# Designing an antibody against a charged face of DddL

An arginine projects from a helix of DddL, a putative dimethylsulfoniopropionate lyase from Cereibacter sphaeroides. Its long side chain offers a positive charge, hydrogen-bond donors and a surface for packing. Here an antibody Fv is mutated against this target. The structures and the effects on binding are computed estimates, presumably sensible but never measured.

Target: MHSLSERVEQLRLNDCPDWLYLLHEFDALYRQGSDGGSRPIRTHRKRVRDSLALIVEANPAVNDRPPEVKPVTAHLGRALDLGERGAVQGMSRALARVAGRLTWEYGYEKVPKALARKYAYCEILGPRGPICAERLILGFVLFAPSTTYPQHSHKDIEESYISVAGAWSENDAAVHAPGSLILNRPGLEHRITTGDLSPCLLAYAWTGSEERLNQPGMKLSSPRKARIEKGI

Starting antibody: VH: EVQLVQSGAEVKKPGESLKISCKASGYSFTSYWINWVRQMPGKGLEWMGRIYPGDSDTNYAGKFKDQVTISADKSISTAYLQWSSLKASDTAMYYCARLYDSWGYFDYWGQGTLVTVSS VL: DIQMTQSPSSLSASVGDRVTITCRASQDISYYLNWYQQKPGKAPKLLIYDASNLETGVPSRFSGSGSGTDFTFTISSLQPEDIATYYCQQYDNYPLTFGQGTKVEIK

Co-folded model of the target and the binder:
Amino acid sequence: MHSLSERVEQLRLNDCPDWLYLLHEFDALYRQGSDGGSRPIRTHRKRVRDSLALIVEANPAVNDRPPEVKPVTAHLGRALDLGERGAVQGMSRALARVAGRLTWEYGYEKVPKALARKYAYCEILGPRGPICAERLILGFVLFAPSTTYPQHSHKDIEESYISVAGAWSENDAAVHAPGSLILNRPGLEHRITTGDLSPCLLAYAWTGSEERLNQPGMKLSSPRKARIEKGI
Amino acid sequence: EVQLVQSGAEVKKPGESLKISCKASGYSFTSYWINWVRQMPGKGLEWMGRIYPGDSDTNYAGKFKDQVTISADKSISTAYLQWSSLKASDTAMYYCARLYDSWGYFDYWGQGTLVTVSS
Amino acid sequence: DIQMTQSPSSLSASVGDRVTITCRASQDISYYLNWYQQKPGKAPKLLIYDASNLETGVPSRFSGSGSGTDFTFTISSLQPEDIATYYCQQYDNYPLTFGQGTKVEIK
Repeated sequence: MHSLSERVEQLRLNDCPDWLYLLHEFDALYRQGSDGGSRPIRTHRKRVRDSLALIVEANPAVNDRPPEVKPVTAHLGRALDLGERGAVQGMSRALARVAGRLTWEYGYEKVPKALARKYAYCEILGPRGPICAERLILGFVLFAPSTTYPQHSHKDIEESYISVAGAWSENDAAVHAPGSLILNRPGLEHRITTGDLSPCLLAYAWTGSEERLNQPGMKLSSPRKARIEKGI
Repeated sequence: EVQLVQSGAEVKKPGESLKISCKASGYSFTSYWINWVRQMPGKGLEWMGRIYPGDSDTNYAGKFKDQVTISADKSISTAYLQWSSLKASDTAMYYCARLYDSWGYFDYWGQGTLVTVSS
Repeated sequence: DIQMTQSPSSLSASVGDRVTITCRASQDISYYLNWYQQKPGKAPKLLIYDASNLETGVPSRFSGSGSGTDFTFTISSLQPEDIATYYCQQYDNYPLTFGQGTKVEIK
């Protein structure tokens, strides 16, 4: 880790009003419908909100990341415009304020070239920052129109998506309303398909243990590998 | 609607083998971890291990590793706990429990199987 | 392994009393802690998940609080049907571990 070796003074979340505003919109997004839906969805929403509240209260470090773009990020402006006209406009406005500072990347090292043109994600809060956290990952996924994305959640990570803008469906089901949450049940494969006319922007959250969120591809359920390094 | 129904009580002698069962219904058996919890007479709860029936991924607490075998038969939605050679110290109540998510809480429990091992 | 220490190991109280049980983790487990009730001869029953969330159908006299290493379980007004042993359980890391239990009796 070499990105912060030269800083004399550590930036903290309370010094970063645009990041704090974005996290406030994440809390609002996960608060909506918290009394409705199935028990798994209600529990997941509360876990995200409770974890976020603890993180915000701790005033975590904010580490600058170099802005990065991907081919799909050409659609970001249109996605944000669509989101401002929809049910979750506060999130779109908050994201727009930090759009130039986002680090867009791929989730896997070996991304098929066809898919590499059609999606990217950015982490907002998590182990890689910019807002540092160990037990919650928050971010956005941006899809081009006419994208089919096969997804497989890890058995020990709970993952959700909430639509911010655009039309999408899961496993050829009905199109999801803005603000609706899709919970990726452990170990199940999900196929996301986006509409033909507009990009799709989803907020996502991952909950899990610190060990799992730092190394989501690693199998950590073996007794021989269940130990976490002590060093706080 | 979710139910975990365990096999009946067992009385065994040291050295005998035993396989007890936990039959699940009312949900997608292959999509949830099934856990085994031991409670020795007059003692507290001890997590023994778990299995993910979808791919048979299995984890054990250290003290139970190589002492028991956890398995599942997804064609009949049943998980198992098995000993090759019982000891008197295996006398306990054994519960199966469904893990709500991949690492949350136990939302449904079986009724328990009492195993008594005595000479 | 994460050790969970409950206090007290047993208690007696009168109907209507406020009952408090504490649970301490050997390391920071955030809010990843559950409380179970077990009546004699029965399987444990989830009362509280994630430190403070009341399970569906559980009476409002039960509550939980805390984060990090120190957690509290409270029965605001003890009832005769609350005679049981109560267990905390962490799920921050494997192996999952329980407290040793707190037996609650009526005077």

That arginine is Arg47, and the surrounding site mixes basic and acidic residues. Antibody residues carry VH or VL and are numbered sequentially along each chain; all others belong to the target. Each round mutates the reference, the best design so far. The first reference has no reliable predicted placement on DddL.

## Round 1

Q: What does VL Y31N/Y94L do?

A: The predicted effect is nil, and the starting design remains the reference. Replacing these tyrosines in CDR-L1 and CDR-L3 leaves the placement uncertain, so there are no contacts to interpret.

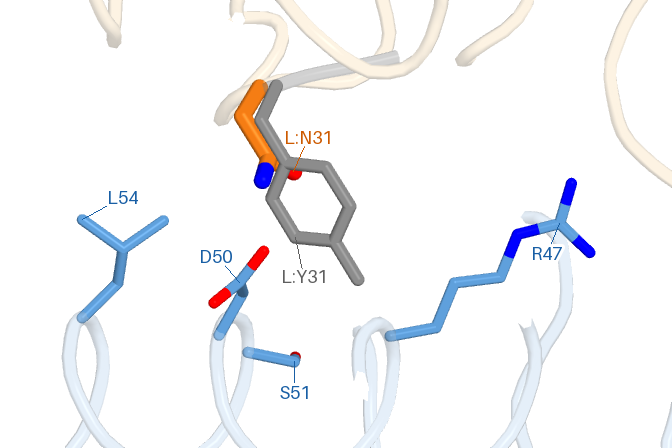
VL Y31N is shown with target Arg47, Asp50, Ser51 and Leu54, with the old side chain gray, the new one orange and the target residues blue. These views use one predicted model apiece and draw its polar contacts as dashes; a bond that most other predictions lack is treated as absent in the text.

## Round 2

Q: What happens with VH S102Y/W103T and VL Y94L?

A: The prediction stays just as poor, and nothing is kept. Shifting aromatic bulk within CDR-H3 while removing a ring from CDR-L3 yields no dependable complex.

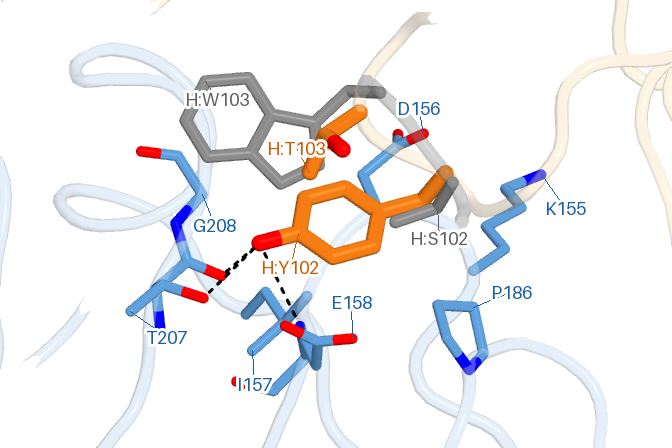
VH S102Y/W103T is shown with target Lys155, Asp156, Thr207 and Gly208.

## Round 3

Q: How does VL Y94R/L96Y fare?

A: Its predicted effect is strongly positive, making this the new reference. The antibody now has a credible placement. In CDR-L3, VL Arg94 only grazes Glu211, and VL Tyr96 makes no lasting contact. Charge attraction may help, but such sparse contacts do not explain so large a gain.

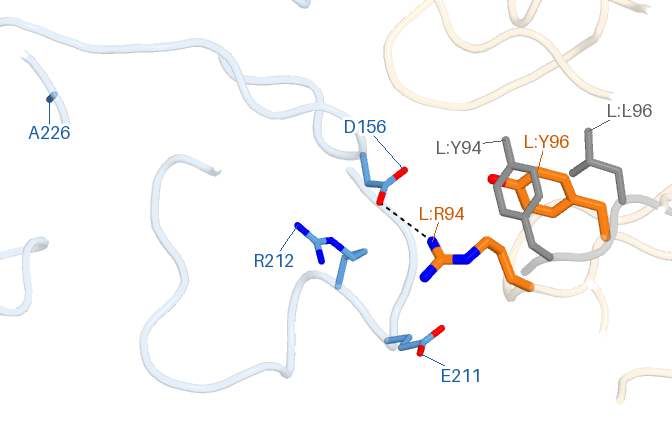
VL Y94R/L96Y is shown with target Asp156, Glu211 and Arg212.

## Round 4

Q: What follows from VH D101H/G104S in CDR-H3?

A: The predicted effect is negative, so the reference stands. VH Asp101 sits against the similarly charged Glu158, whereas histidine hydrogen-bonds to it and also meets Leu183, Arg185 and Pro186. VH Ser104 turns a faint contact with Arg47 into a hydrogen bond. Elsewhere, however, VH Trp103 leaves Ile157 and VL Tyr32 loses its bond to Ser51, which may outweigh the local gains.

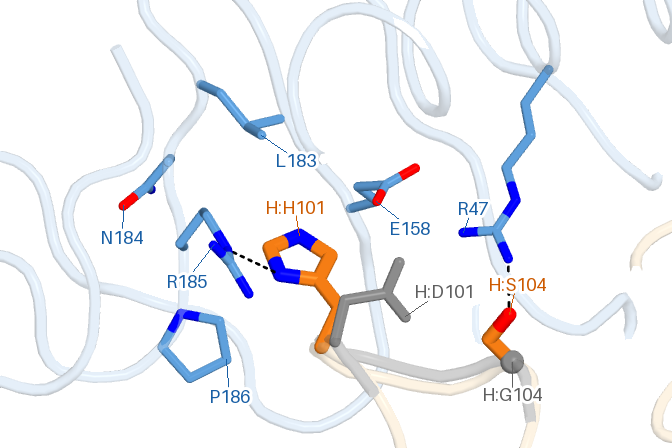
VH D101H/G104S is shown with target Arg47, Glu158 and Arg185.

## Round 5

Q: What comes of VH Y100W with VL S30W/N53Y?

A: Together they have a positive predicted effect and are carried forward. In CDR-L1, VL Ser30 reaches only Arg135, while tryptophan also covers Ser51, Leu54 and Ile55. VH Trp100 rests on Pro40 and Thr43, where tyrosine just brushes Pro40. VL Tyr53 stays against Lys46 but gives up asparagine's hydrogen bond. Burying more nonpolar surface plausibly helps, though no single mutation can be credited.

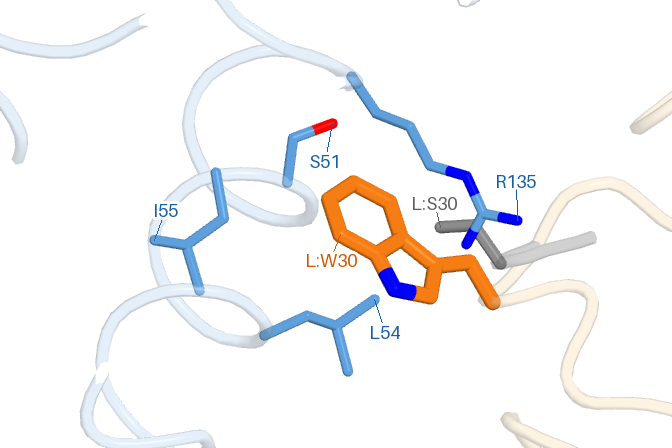
VL S30W is shown with target Ser51, Leu54, Ile55 and Arg135.

## Round 6

Q: How does the design respond to VH W33D and VL Y91Q?

A: The predicted effect is strongly negative, and both are discarded. In the reference, VH Trp33 of CDR-H1 lies against Lys155 and Asp156 and hydrogen-bonds to the latter, while VL Tyr91 skims Arg47. The mutant has no reliable placement. Aspartate removes a broad ring and could repel Asp156, although the VL mutation may share responsibility.

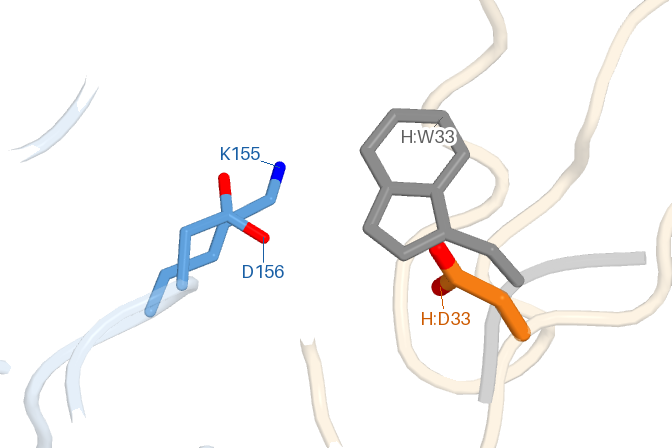
VH W33D is shown with target Lys155 and Asp156.

## Round 7

Q: What about VH S102N with VL W30S/Y53N?

A: This set is dropped, as its predicted effect is negative. VH Asn102 extends serine's Asp156 contact to Lys155, Pro186 and the His154 backbone, and VL Asn53 still meets Lys46. But VL Ser30 uncovers Ser51, Leu54 and Ile55, and VH Trp33 trades Asp156 for the Lys155 backbone. Either loss could account for the decline.

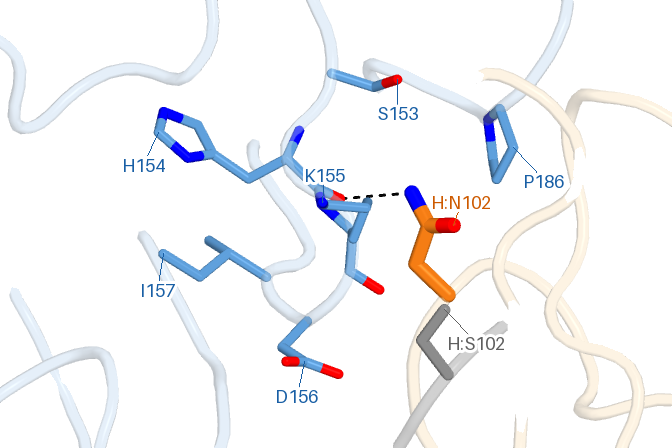
VH S102N is shown with target His154, Lys155, Asp156 and Pro186.

## Round 8

Q: What do VH R50K and VL Y53W/T56N change?

A: They have a slightly negative predicted effect, leaving the reference in place. VL Trp53 spreads beyond Lys46 to Arg42 and Thr43. Meanwhile, the VH Arg50 salt bridge to Asp156 and the VL Thr56 hydrogen bond to Arg39 fade to marginal contacts, and VH Trp33 loses Asp156. The added packing apparently falls short of repaying these losses.

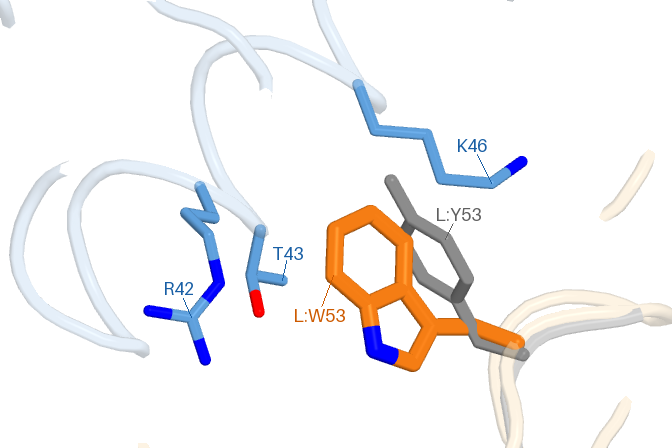
VL Y53W is shown with target Arg42, Thr43 and Lys46.

## Round 9

Q: Where does VH W100Y/S102N with VL W30Y lead?

A: The predicted effect is positive, and the mutant becomes the reference. Where serine simply rests on Asp156, VH Asn102 forms a backbone-to-backbone hydrogen bond with it and contacts Lys155 and Pro186. VL Tyr30 gives up Ser51 but still covers Leu54, Ile55 and Arg135, while VH Tyr100 touches the target more lightly than tryptophan. Round 7 also has VH Asn102, so retaining rings at VL 30 and 53 may matter, though VH 100 differs too.

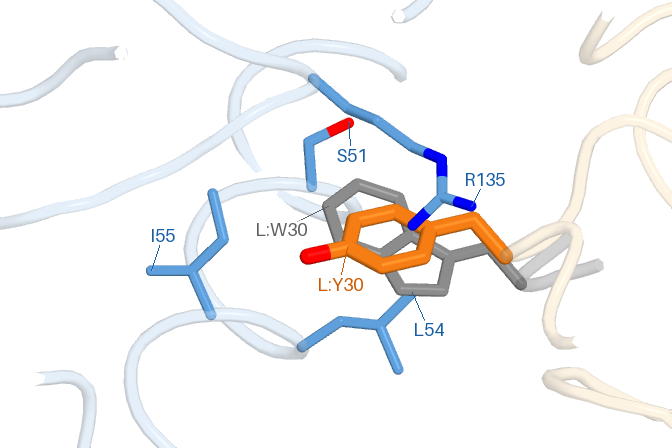
VL W30Y is shown with target Ser51, Leu54, Ile55 and Arg135.

## Round 10

Q: What is the result of VH G54L/W103N?

A: A strongly negative predicted effect rules the pair out. VH Trp103 spans Arg47, Asp156 and Thr207 through Ser209. Asparagine keeps Arg47 and bonds to Glu158 but abandons the rest. In CDR-H2, VH Leu54 reaches Ala226, Glu229 and Lys230, where glycine has no steady partner. VH Arg50 also ends up near the similarly charged Arg212, and VH Asp101 loses a salt bridge to Arg185. Either mutation could be shifting the interface.

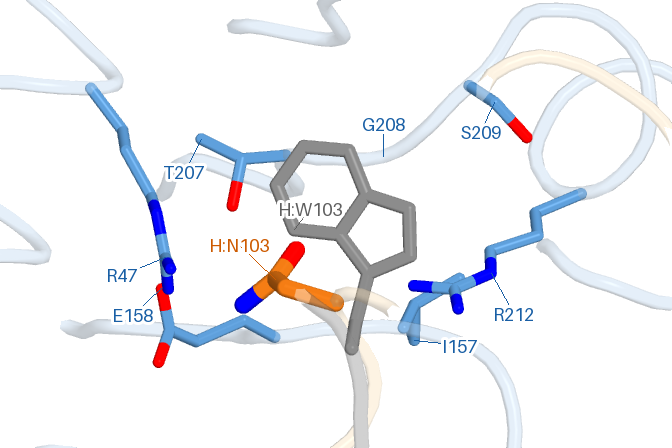
VH W103N is shown with target Arg47, Glu158, Thr207, Gly208 and Ser209.

## Round 11

Q: How do VH Y105H and VL Y30W compare with the reference?

A: Their predicted effect is positive, and both are kept. VL Trp30 adds Ser51 to the patch that tyrosine covers. VH His105 loses tyrosine's hydrogen bond to Arg39 and only brushes Arg47, but the VL Leu54 backbone picks up Arg39. VH Asn102 also gains a bond to the Ile157 backbone, so the benefit may be partly indirect.

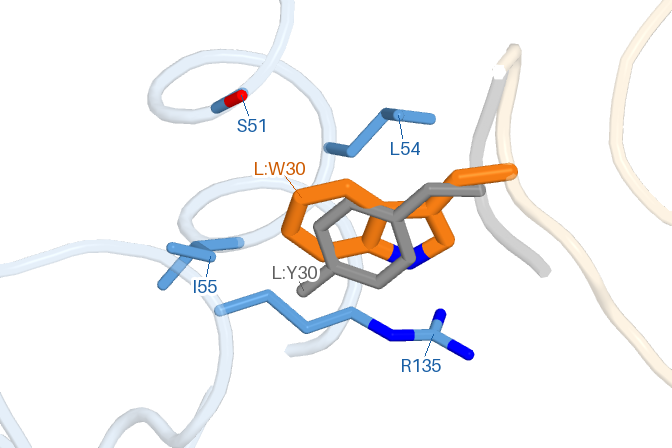
VL Y30W is shown with target Ser51, Leu54, Ile55 and Arg135.

## Round 12

Q: What does VH Y100W/G104S bring?

A: The predicted effect is roughly neutral, and the reference holds. VH Trp100 replaces glancing contacts with packing against Arg39, Pro40, Thr43 and Arg185, and VH Ser104 bonds to Arg47. However, VH Arg50 loses its salt bridge to Asp156, and CDR-H1 lets go of Pro186. Gains and losses seem to cancel.

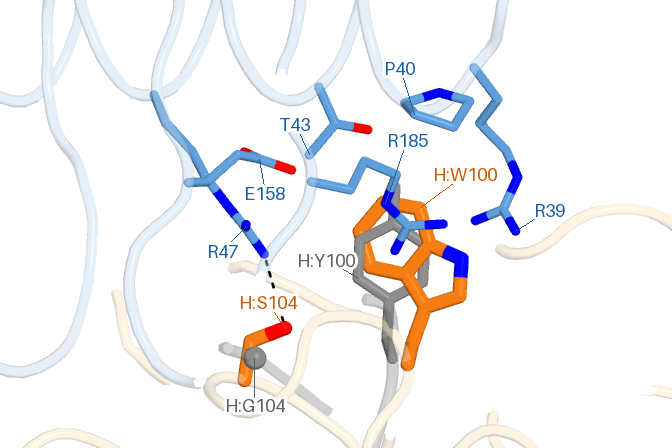
VH Y100W/G104S is shown with target Arg39, Pro40, Thr43, Arg47 and Arg185.

## Round 13

Q: What happens when VH N102A/G104S joins VL S52D?

A: The predicted effect is slightly positive, enough for a new reference. In CDR-L2, VL Asp52 forms a salt bridge with Lys46, where serine has no stable contact. VH Ser104 hydrogen-bonds to Arg47, which also gains bonds from VH Asp101 and VH His105. VH Ala102 still rests on Asp156 but gives up the hydrogen bonds to that loop's backbone, perhaps limiting the gain.

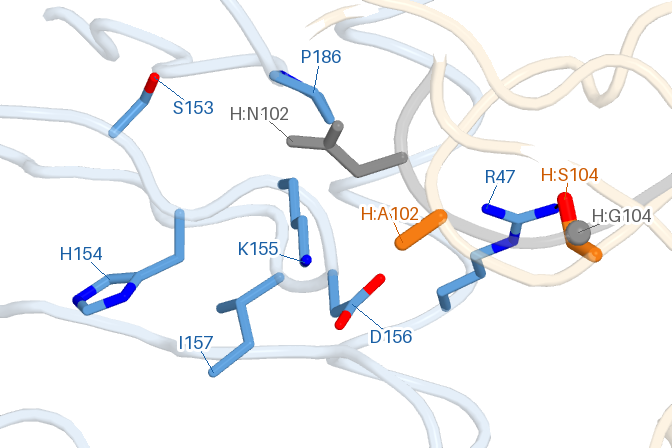
VH N102A/G104S is shown with target Arg47, His154, Asp156 and Ile157.

## Round 14

Q: How does VH S104T with VL Y53N turn out?

A: The predicted effect is negligible, and neither is adopted. VH Thr104 keeps the Arg47 hydrogen bond and adds packing, although VH His105 loses its bond there. VL Asn53 exchanges tyrosine's contacts with Arg39 and Thr43 for a hydrogen bond to Lys46. Overall, this looks like an even trade.

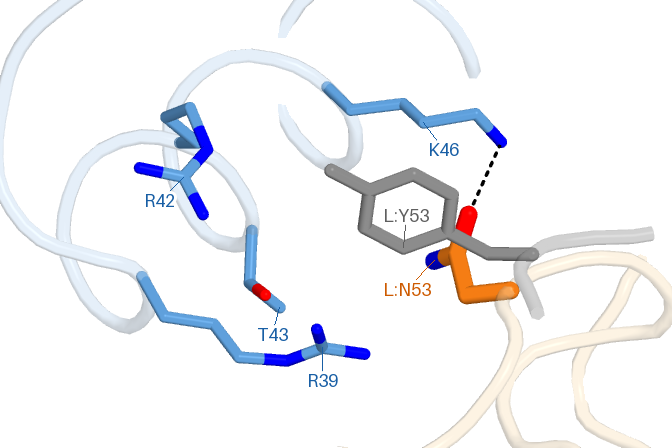
VL Y53N is shown with target Arg39, Thr43 and Lys46.

## What the predictions favor

The best design comes from round 13 and is predicted to be far better than the start. It carries VH S102A/G104S/Y105H and VL S30W/S52D/N53Y/Y94R/L96Y.

Final antibody: VH: EVQLVQSGAEVKKPGESLKISCKASGYSFTSYWINWVRQMPGKGLEWMGRIYPGDSDTNYAGKFKDQVTISADKSISTAYLQWSSLKASDTAMYYCARLYDAWSHFDYWGQGTLVTVSS VL: DIQMTQSPSSLSASVGDRVTITCRASQDIWYYLNWYQQKPGKAPKLLIYDADYLETGVPSRFSGSGSGTDFTFTISSLQPEDIATYYCQQYDNRPYTFGQGTKVEIK

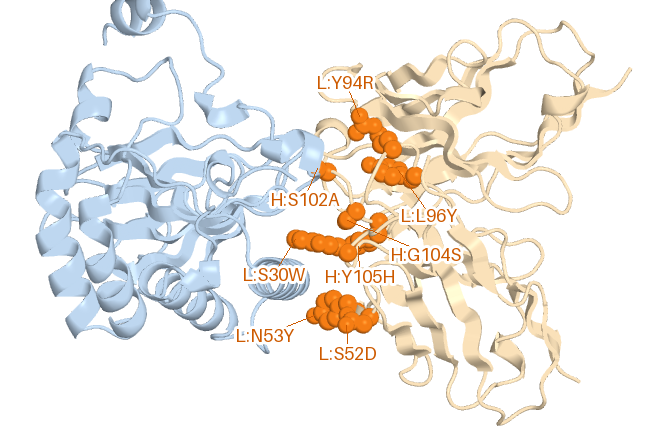
The final complex is shown with the target pale blue, the antibody pale orange and the side chains that differ from the start as orange spheres.

The predictions favor acidic side chains facing the target's basic ones. In the confidently modelled final complex, Arg47 pairs with VH Asp101 and VL Asp50, supported by hydrogen bonds from VH Ser104 and VH His105. VL Asp52 meets Lys46, VL Asp92 meets Arg135, and VH Asp55 and VH Asp57 meet Lys155. The charges reverse at Glu211, which takes VL Arg94.

They also favor aromatic cover: a large ring at VL 30 over Leu54 and Ile55, VL Tyr31 along the Arg47 helix, VH Trp103 on Gly208 and Ser209, and VH Trp33 bonded to Asp156. VH 100, VH 102 and VL 53 appear more tolerant of substitution.

The combinations to avoid most are VH W33D with VL Y91Q, and VH G54L/W103N, each of which removes an interface tryptophan. Since every round combines mutations, preferences at single positions remain inferences. Across them, the predictions favor adding contacts without dislodging the rings and charge pairs already in place.